# Side-chain changes in a minibinder against a GST N-terminal domain-containing protein

The target was a GST N-terminal domain-containing protein: MALTFYHVEWCPECLIVRDKLEELGVPYESVIVPDLRPLRKKVFEVSGQYYVPVLKDGDKVLSETRDILSYLETTYGSKAARS

The starting minibinder was: SEEARAEIVEQFRRMVRFMRRAFREQKRLYRSPNRDVRRIRRLYRRARKHLQAMKRRIEKYRSYLTAEFLAELRAFGRSAEKVLAFFREFLRRQ

Modelled complex:
Amino acid sequence: MALTFYHVEWCPECLIVRDKLEELGVPYESVIVPDLRPLRKKVFEVSGQYYVPVLKDGDKVLSETRDILSYLETTYGSKAARS
Amino acid sequence: SEEARAEIVEQFRRMVRFMRRAFREQKRLYRSPNRDVRRIRRLYRRARKHLQAMKRRIEKYRSYLTAEFLAELRAFGRSAEKVLAFFREFLRRQ
């Protein structure tokens, strides 16, 4: 279980991804990052850019909200759908 | 700094745009013949959470905001509360 989510509390896109993670019941490591983009060195090191949300799952790194949601549904959605 | 202030203001504008989009979609779904109550409820919860986050951020970043922009955010907040109250009552009756 190597799922790590880089986010800030106030960000609309982050809220959507958090809602999805909670809906699917997927455990993850939460990494809250600074509000100001230039201070987000960790996000840049992981993804090559400063914006959040960023999702890391092992070696896979996703930085577009649409891609993150699609990935979560495809990868974890079948378990939720069985119930 | 001037760059930090501009970024904070841009962040508030993003939050407002998100809530306005959510309100438009709630109203669209509400007017639809096949009211998708589950989706209206989800959008309601997201908008409510976001408004509360915006209120906390206003407290945190007040010194970065002009009196005019602060007044704009607070006027939006009052309008948002009215929309949330309408859908809260609708959802309660479901």

All structures and outcomes were computed rather than measured, with each effect judged by comparing predicted interfaces.

## The loops around target Trp10 and Asp35

The first mutant, Gln11→Ala/Tyr61→Lys, ranked far worse than the starting design. On the binder's first helix, Gln11 had rested against target Trp10 and hydrogen-bonded to the backbone of target Asp35. Tyr61, on the second helix, had also bonded to Asp35. The mutant could not be placed reliably on the target, and neither change could be blamed alone.

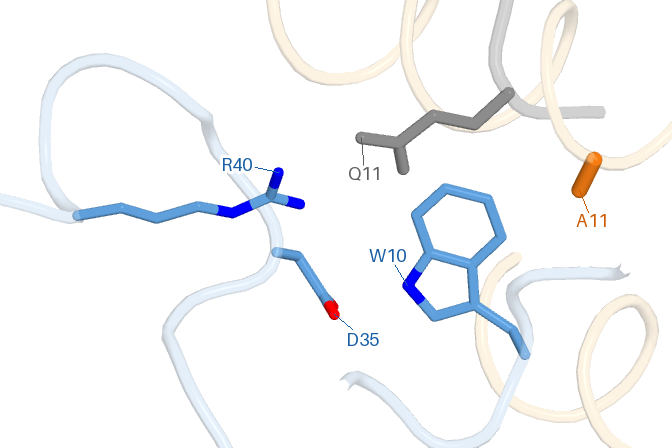
Gln11→Ala laid onto the earlier pose, with the old side chain gray, the new one orange, and target Trp10, Asp35 and Arg40 blue. In every panel, a dashed line is a polar contact in that particular model; only those that persist from model to model count as bonds in the text.

With Glu7→Asn, predicted binding was much weaker. Glu7, on the first helix, had lain against target Leu36 and Arg37, forming a salt bridge with the arginine and a hydrogen bond to its backbone. Asparagine is shorter and uncharged, so it may have fallen short of this loop, but no trustworthy pose emerged to show it.

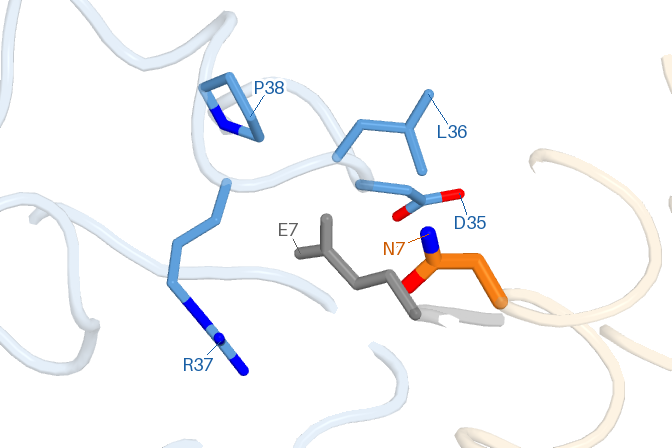
Glu7→Asn beside target Leu36, Arg37 and Pro38.

Gln11→Val came out behind in the prediction. Valine still touched target Trp10, but its side chain cannot hydrogen-bond to the Asp35 backbone, which was the likely cost. Elsewhere, binder Arg57 gained a salt bridge to target Glu9, and binder Arg46 lost contact with target Leu15.

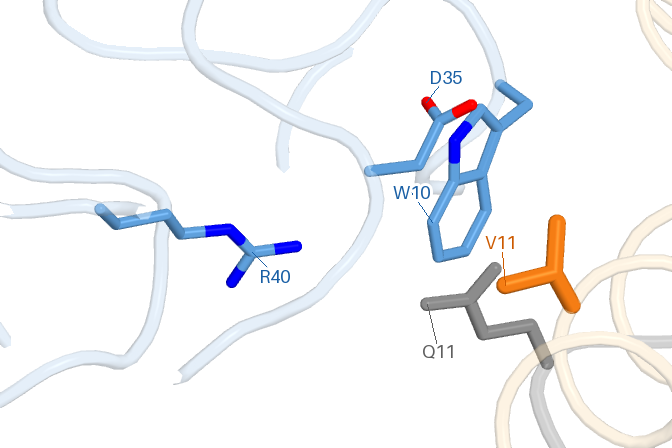
Gln11→Val with target Trp10 and Asp35.

## The helix carrying target Pro12 and Ile16

Predicted affinity decreased with Phe18→Leu/His50→Val. Phe18, on the first helix, had covered target Pro12 and Ile16, whereas leucine reached only Pro12. On the second helix, valine touched target Leu15 but gave up the histidine's contact with Pro12 and its hydrogen bond to the backbone of target Trp10. Either change could have been responsible.

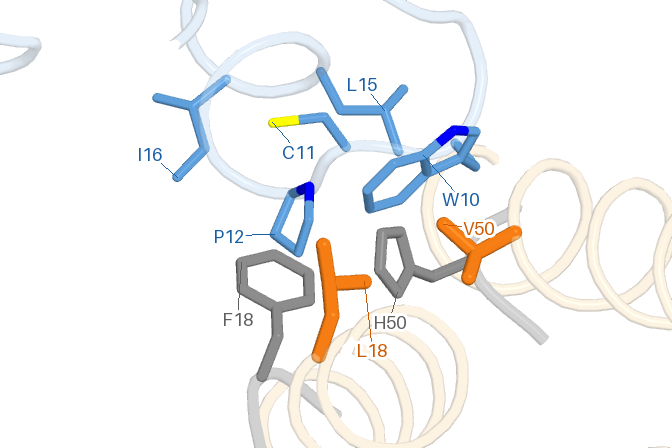
Phe18→Leu/His50→Val near target Trp10, Pro12, Leu15 and Ile16.

Phe18→Ile, tried alone, ranked worse. Like leucine, isoleucine kept target Pro12 and lost Ile16. Being hydrophobic was apparently not enough, and spanning both residues seemed to take the breadth of the ring.

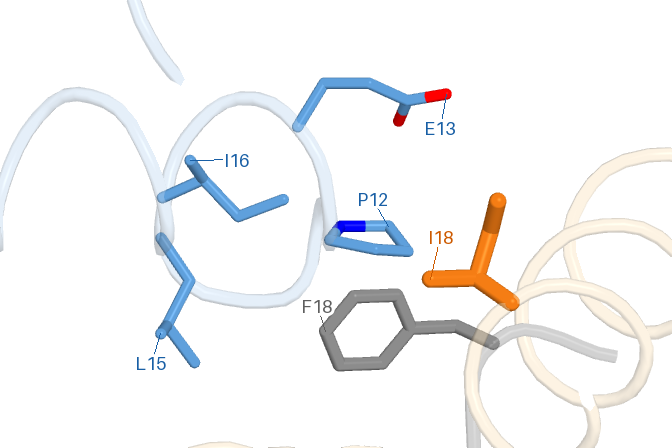
Phe18→Ile facing target Pro12 and Ile16.

## Around target Trp10, Asp19 and Arg37

Arg57→His, on the second helix, produced a large increase in predicted affinity. Histidine stayed against target Trp10 and dropped the arginine's salt bridge to target Asp35. Meanwhile, binder Arg46 gained contact with target Ile16, and binder Lys49 and His50 with target Leu15. A compact ring beside the tryptophan may have let the helix settle better, outweighing the lost charge pair. This mutant became the working design.

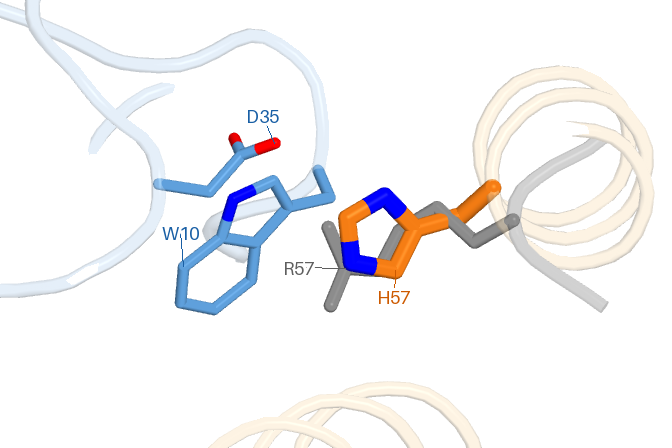
Arg57→His next to target Trp10 and Asp35.

Gln11→Met/Lys49→Ile fell far behind the new working design. Methionine touched target Trp10 and Asp35 without the backbone hydrogen bond, while isoleucine kept target Leu15 but lost the salt bridge to target Asp19. Binder Phe18 and Tyr61 also lost packing against target Ile16 and Asp35, respectively. New contacts from binder His50 to Trp10 and His57 to Asp35 evidently did not compensate.

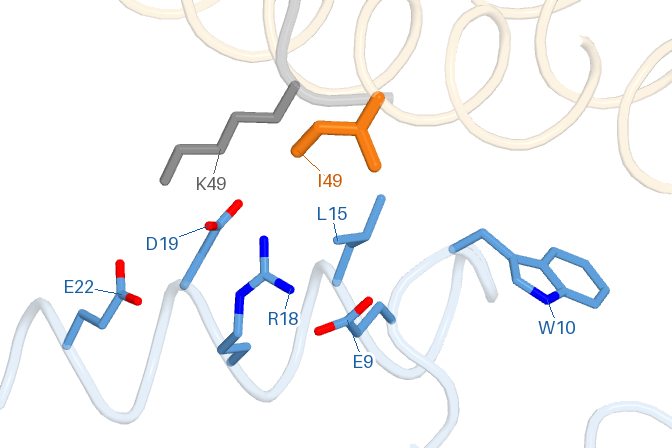
Lys49→Ile near target Leu15, Asp19 and Glu22.

Gln11→Met/Arg56→Leu was predicted to destabilize the complex greatly. Methionine again lacked the backbone bond, and on the second helix a salt bridge to target Glu9 gave way to a leucine with no lasting contact. Despite some gains nearby, binder Ile8 also came off target Leu36, and Phe18 off target Ile16. Met11 was the common suspect in these two mutants, although it was never tested alone.

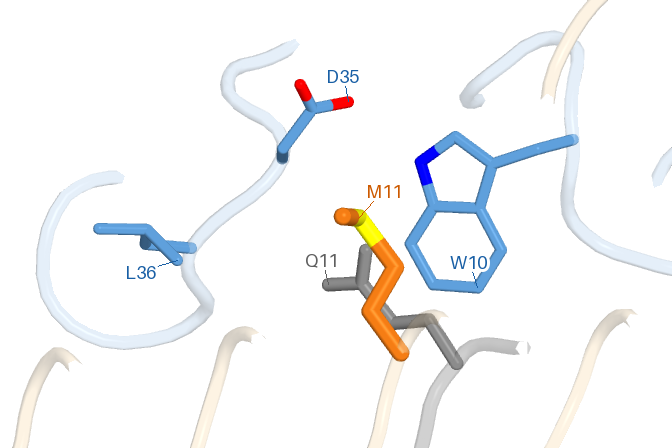
Gln11→Met among target Trp10, Asp35 and Leu36.

For Phe18→Ile/Lys49→Gly, predicted binding was far weaker. Isoleucine again missed target Ile16, and glycine removed both the lysine's packing on target Leu15 and its salt bridge to Asp19. Glycine also tends to loosen helices, which may have added to the cost.

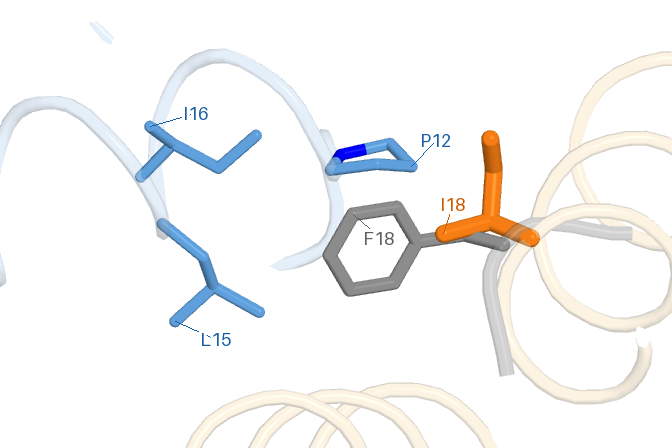
Phe18→Ile with target Pro12, Leu15 and Ile16.

Glu7→Asp lowered predicted affinity. Aspartate still touched target Leu36 but lost the salt bridge, backbone hydrogen bond and packing with target Arg37. It carries the same charge on a chain one carbon shorter, which suggested that reach mattered here.

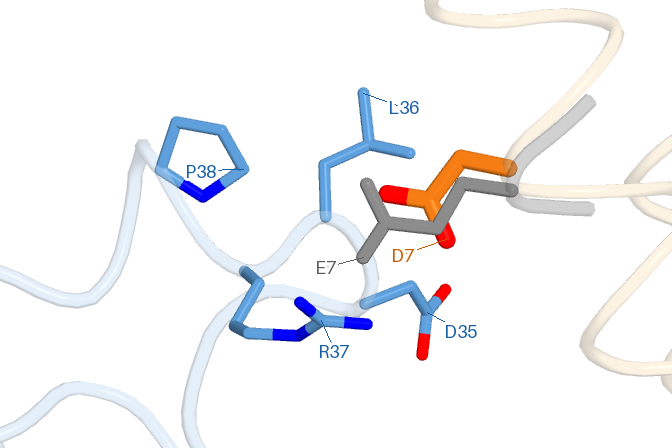
Glu7→Asp alongside target Leu36 and Arg37.

The Gln11→Trp mutant ranked far worse. Its placement on the target was too uncertain to read contacts from. Plausibly, the bulky indole did not fit where glutamine had sat between target Trp10 and Asp35.

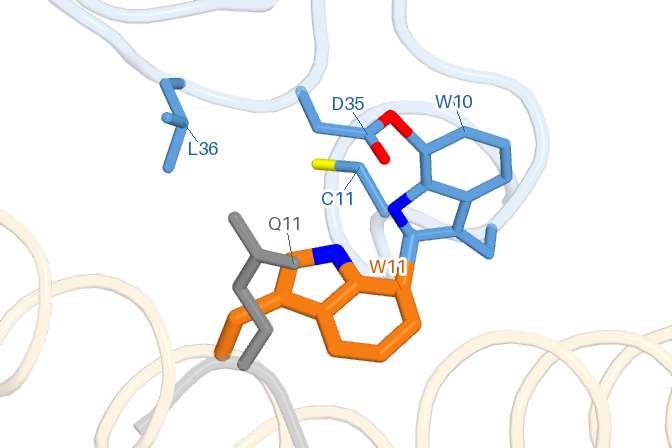
Gln11→Trp with target Trp10, Asp35 and Leu36.

Gln11→Glu weakened predicted binding. Glutamate has nearly the shape of glutamine and kept the contact with target Trp10, yet the bond to the Asp35 backbone disappeared. An amide can donate a hydrogen bond to a backbone carbonyl and a carboxylate cannot, so this was the cleanest sign that the position favored a donor.

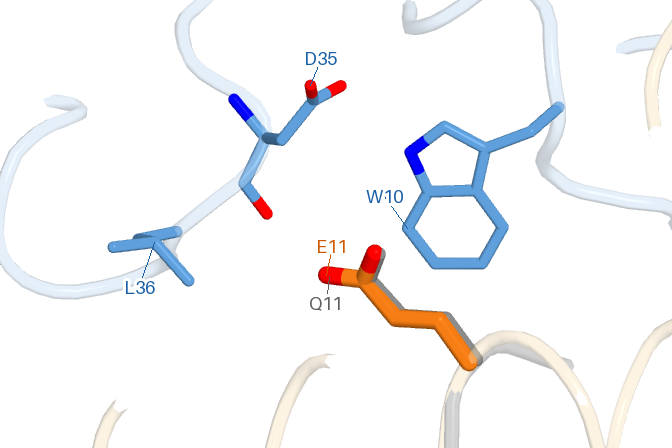
Gln11→Glu near target Trp10 and Asp35.

## The helix face at target Leu15 and Asp19

Arg46→Leu/His50→Gln came out ahead in the prediction. Arg46 had touched target Ile16 and paired with Asp19. Leucine instead lay against target Leu15 and Asp19, while binder Arg42 and Arg45 took up salt bridges to that aspartate. Glutamine preserved the histidine's bond to the target Trp10 backbone and its packing on Pro12 and Leu15. Farther away, binder Ala4 picked up contact with target Leu36.

The gain may have come from placing a nonpolar side chain beside Leu15 while neighbors supplied the charge, but neither change was isolated. Both joined His57 in the working design.

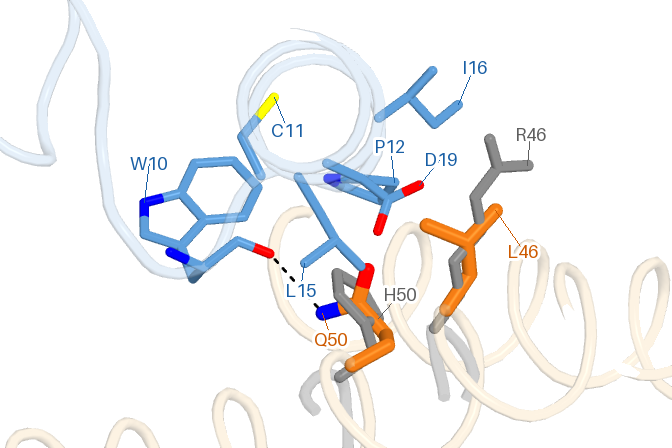
Arg46→Leu/His50→Gln with target Trp10, Pro12, Leu15, Ile16 and Asp19.

## The third helix and the interface rim

Ala67→Pro left predicted affinity about the same. Neither residue, on the binder's third helix, made steady contact with the target, which probably explained why even a helix-disrupting proline was tolerated. The change was not kept.

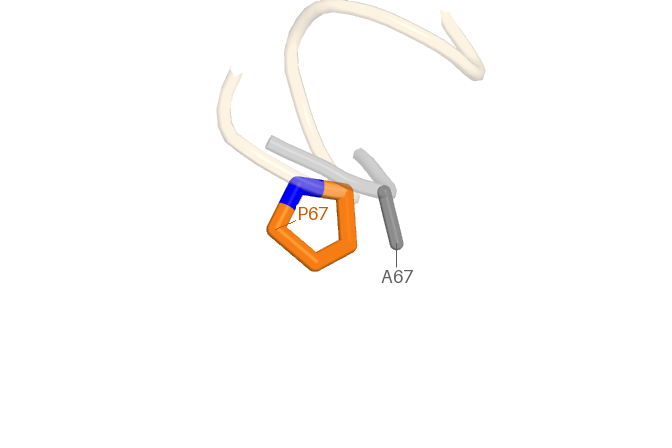
Ala67→Pro, with no target residue near enough to draw.

Ala4→Glu/Arg45→Lys ranked roughly level with the working design and was not carried forward. Glutamate, near the start of the first helix, touched target Leu36 as alanine had. Lysine maintained the salt bridge to target Asp19, suggesting that either positive side chain would serve.

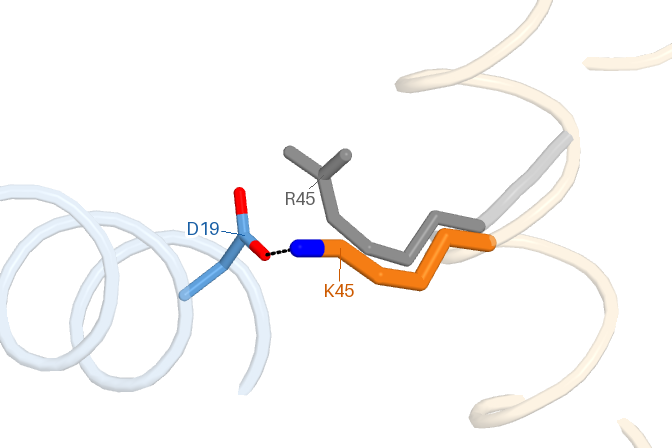
Arg45→Lys opposite target Asp19.

With Glu7→Met/Arg56→Glu, predicted binding was essentially unchanged, and the working design stood. Methionine lost the polar bonds to target Arg37 but lay against Leu36 and Pro38, so packing by a long side chain may have replaced them. Arg56 had only grazed target Glu9 in this design, and glutamate put a like charge near it. Binder Ala4 also lost target Leu36. Opposing effects could have cancelled.

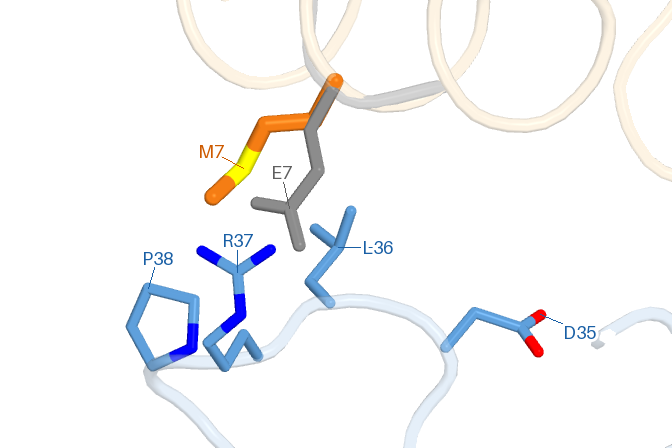
Glu7→Met beside target Leu36, Arg37 and Pro38.

## The interface as a whole

The best design carried Arg46→Leu/His50→Gln/Arg57→His and ranked far better than the start: SEEARAEIVEQFRRMVRFMRRAFREQKRLYRSPNRDVRRIRRLYRLARKQLQAMKRHIEKYRSYLTAEFLAELRAFGRSAEKVLAFFREFLRRQ

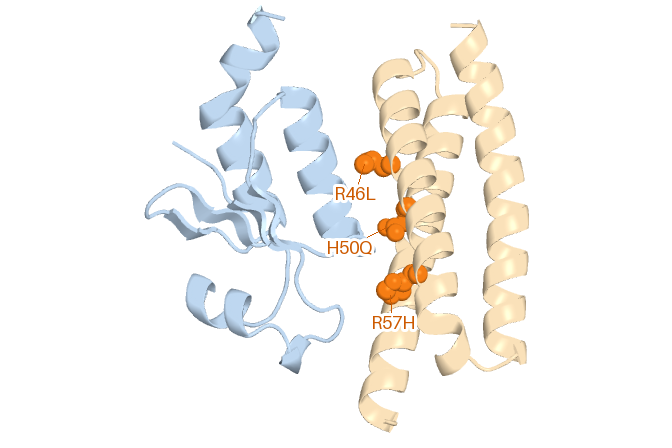
The final complex, with the target pale blue, the binder pale orange and the side chains that differ from the start as orange spheres.

The predictions favored a binder that surrounded target Trp10 with Gln11, Arg14, Met15 and His57, with histidine much preferred to arginine at 57. They also favored hydrogen bonds to the target backbone, from glutamine at 11 and glutamine or histidine at 50. Along the target helix, the preferred arrangement was an aromatic ring at 18 across Pro12 and Ile16, leucine at 46 (tested only with Gln50) against Leu15, and positive side chains at 42, 45 and 49 around Asp19. Position 7 appeared to need a long side chain for the target's Leu36 to Pro38 stretch, while binder Lys60 and Tyr61 held target Asp35.

The predictions argued against replacing Gln11, shortening residue 7 or trading Phe18 for a smaller aliphatic residue. Mutants that removed Lys49, Tyr61 or the hydrogen bond at 50 also fell behind, though each carried another change that could have been the cause.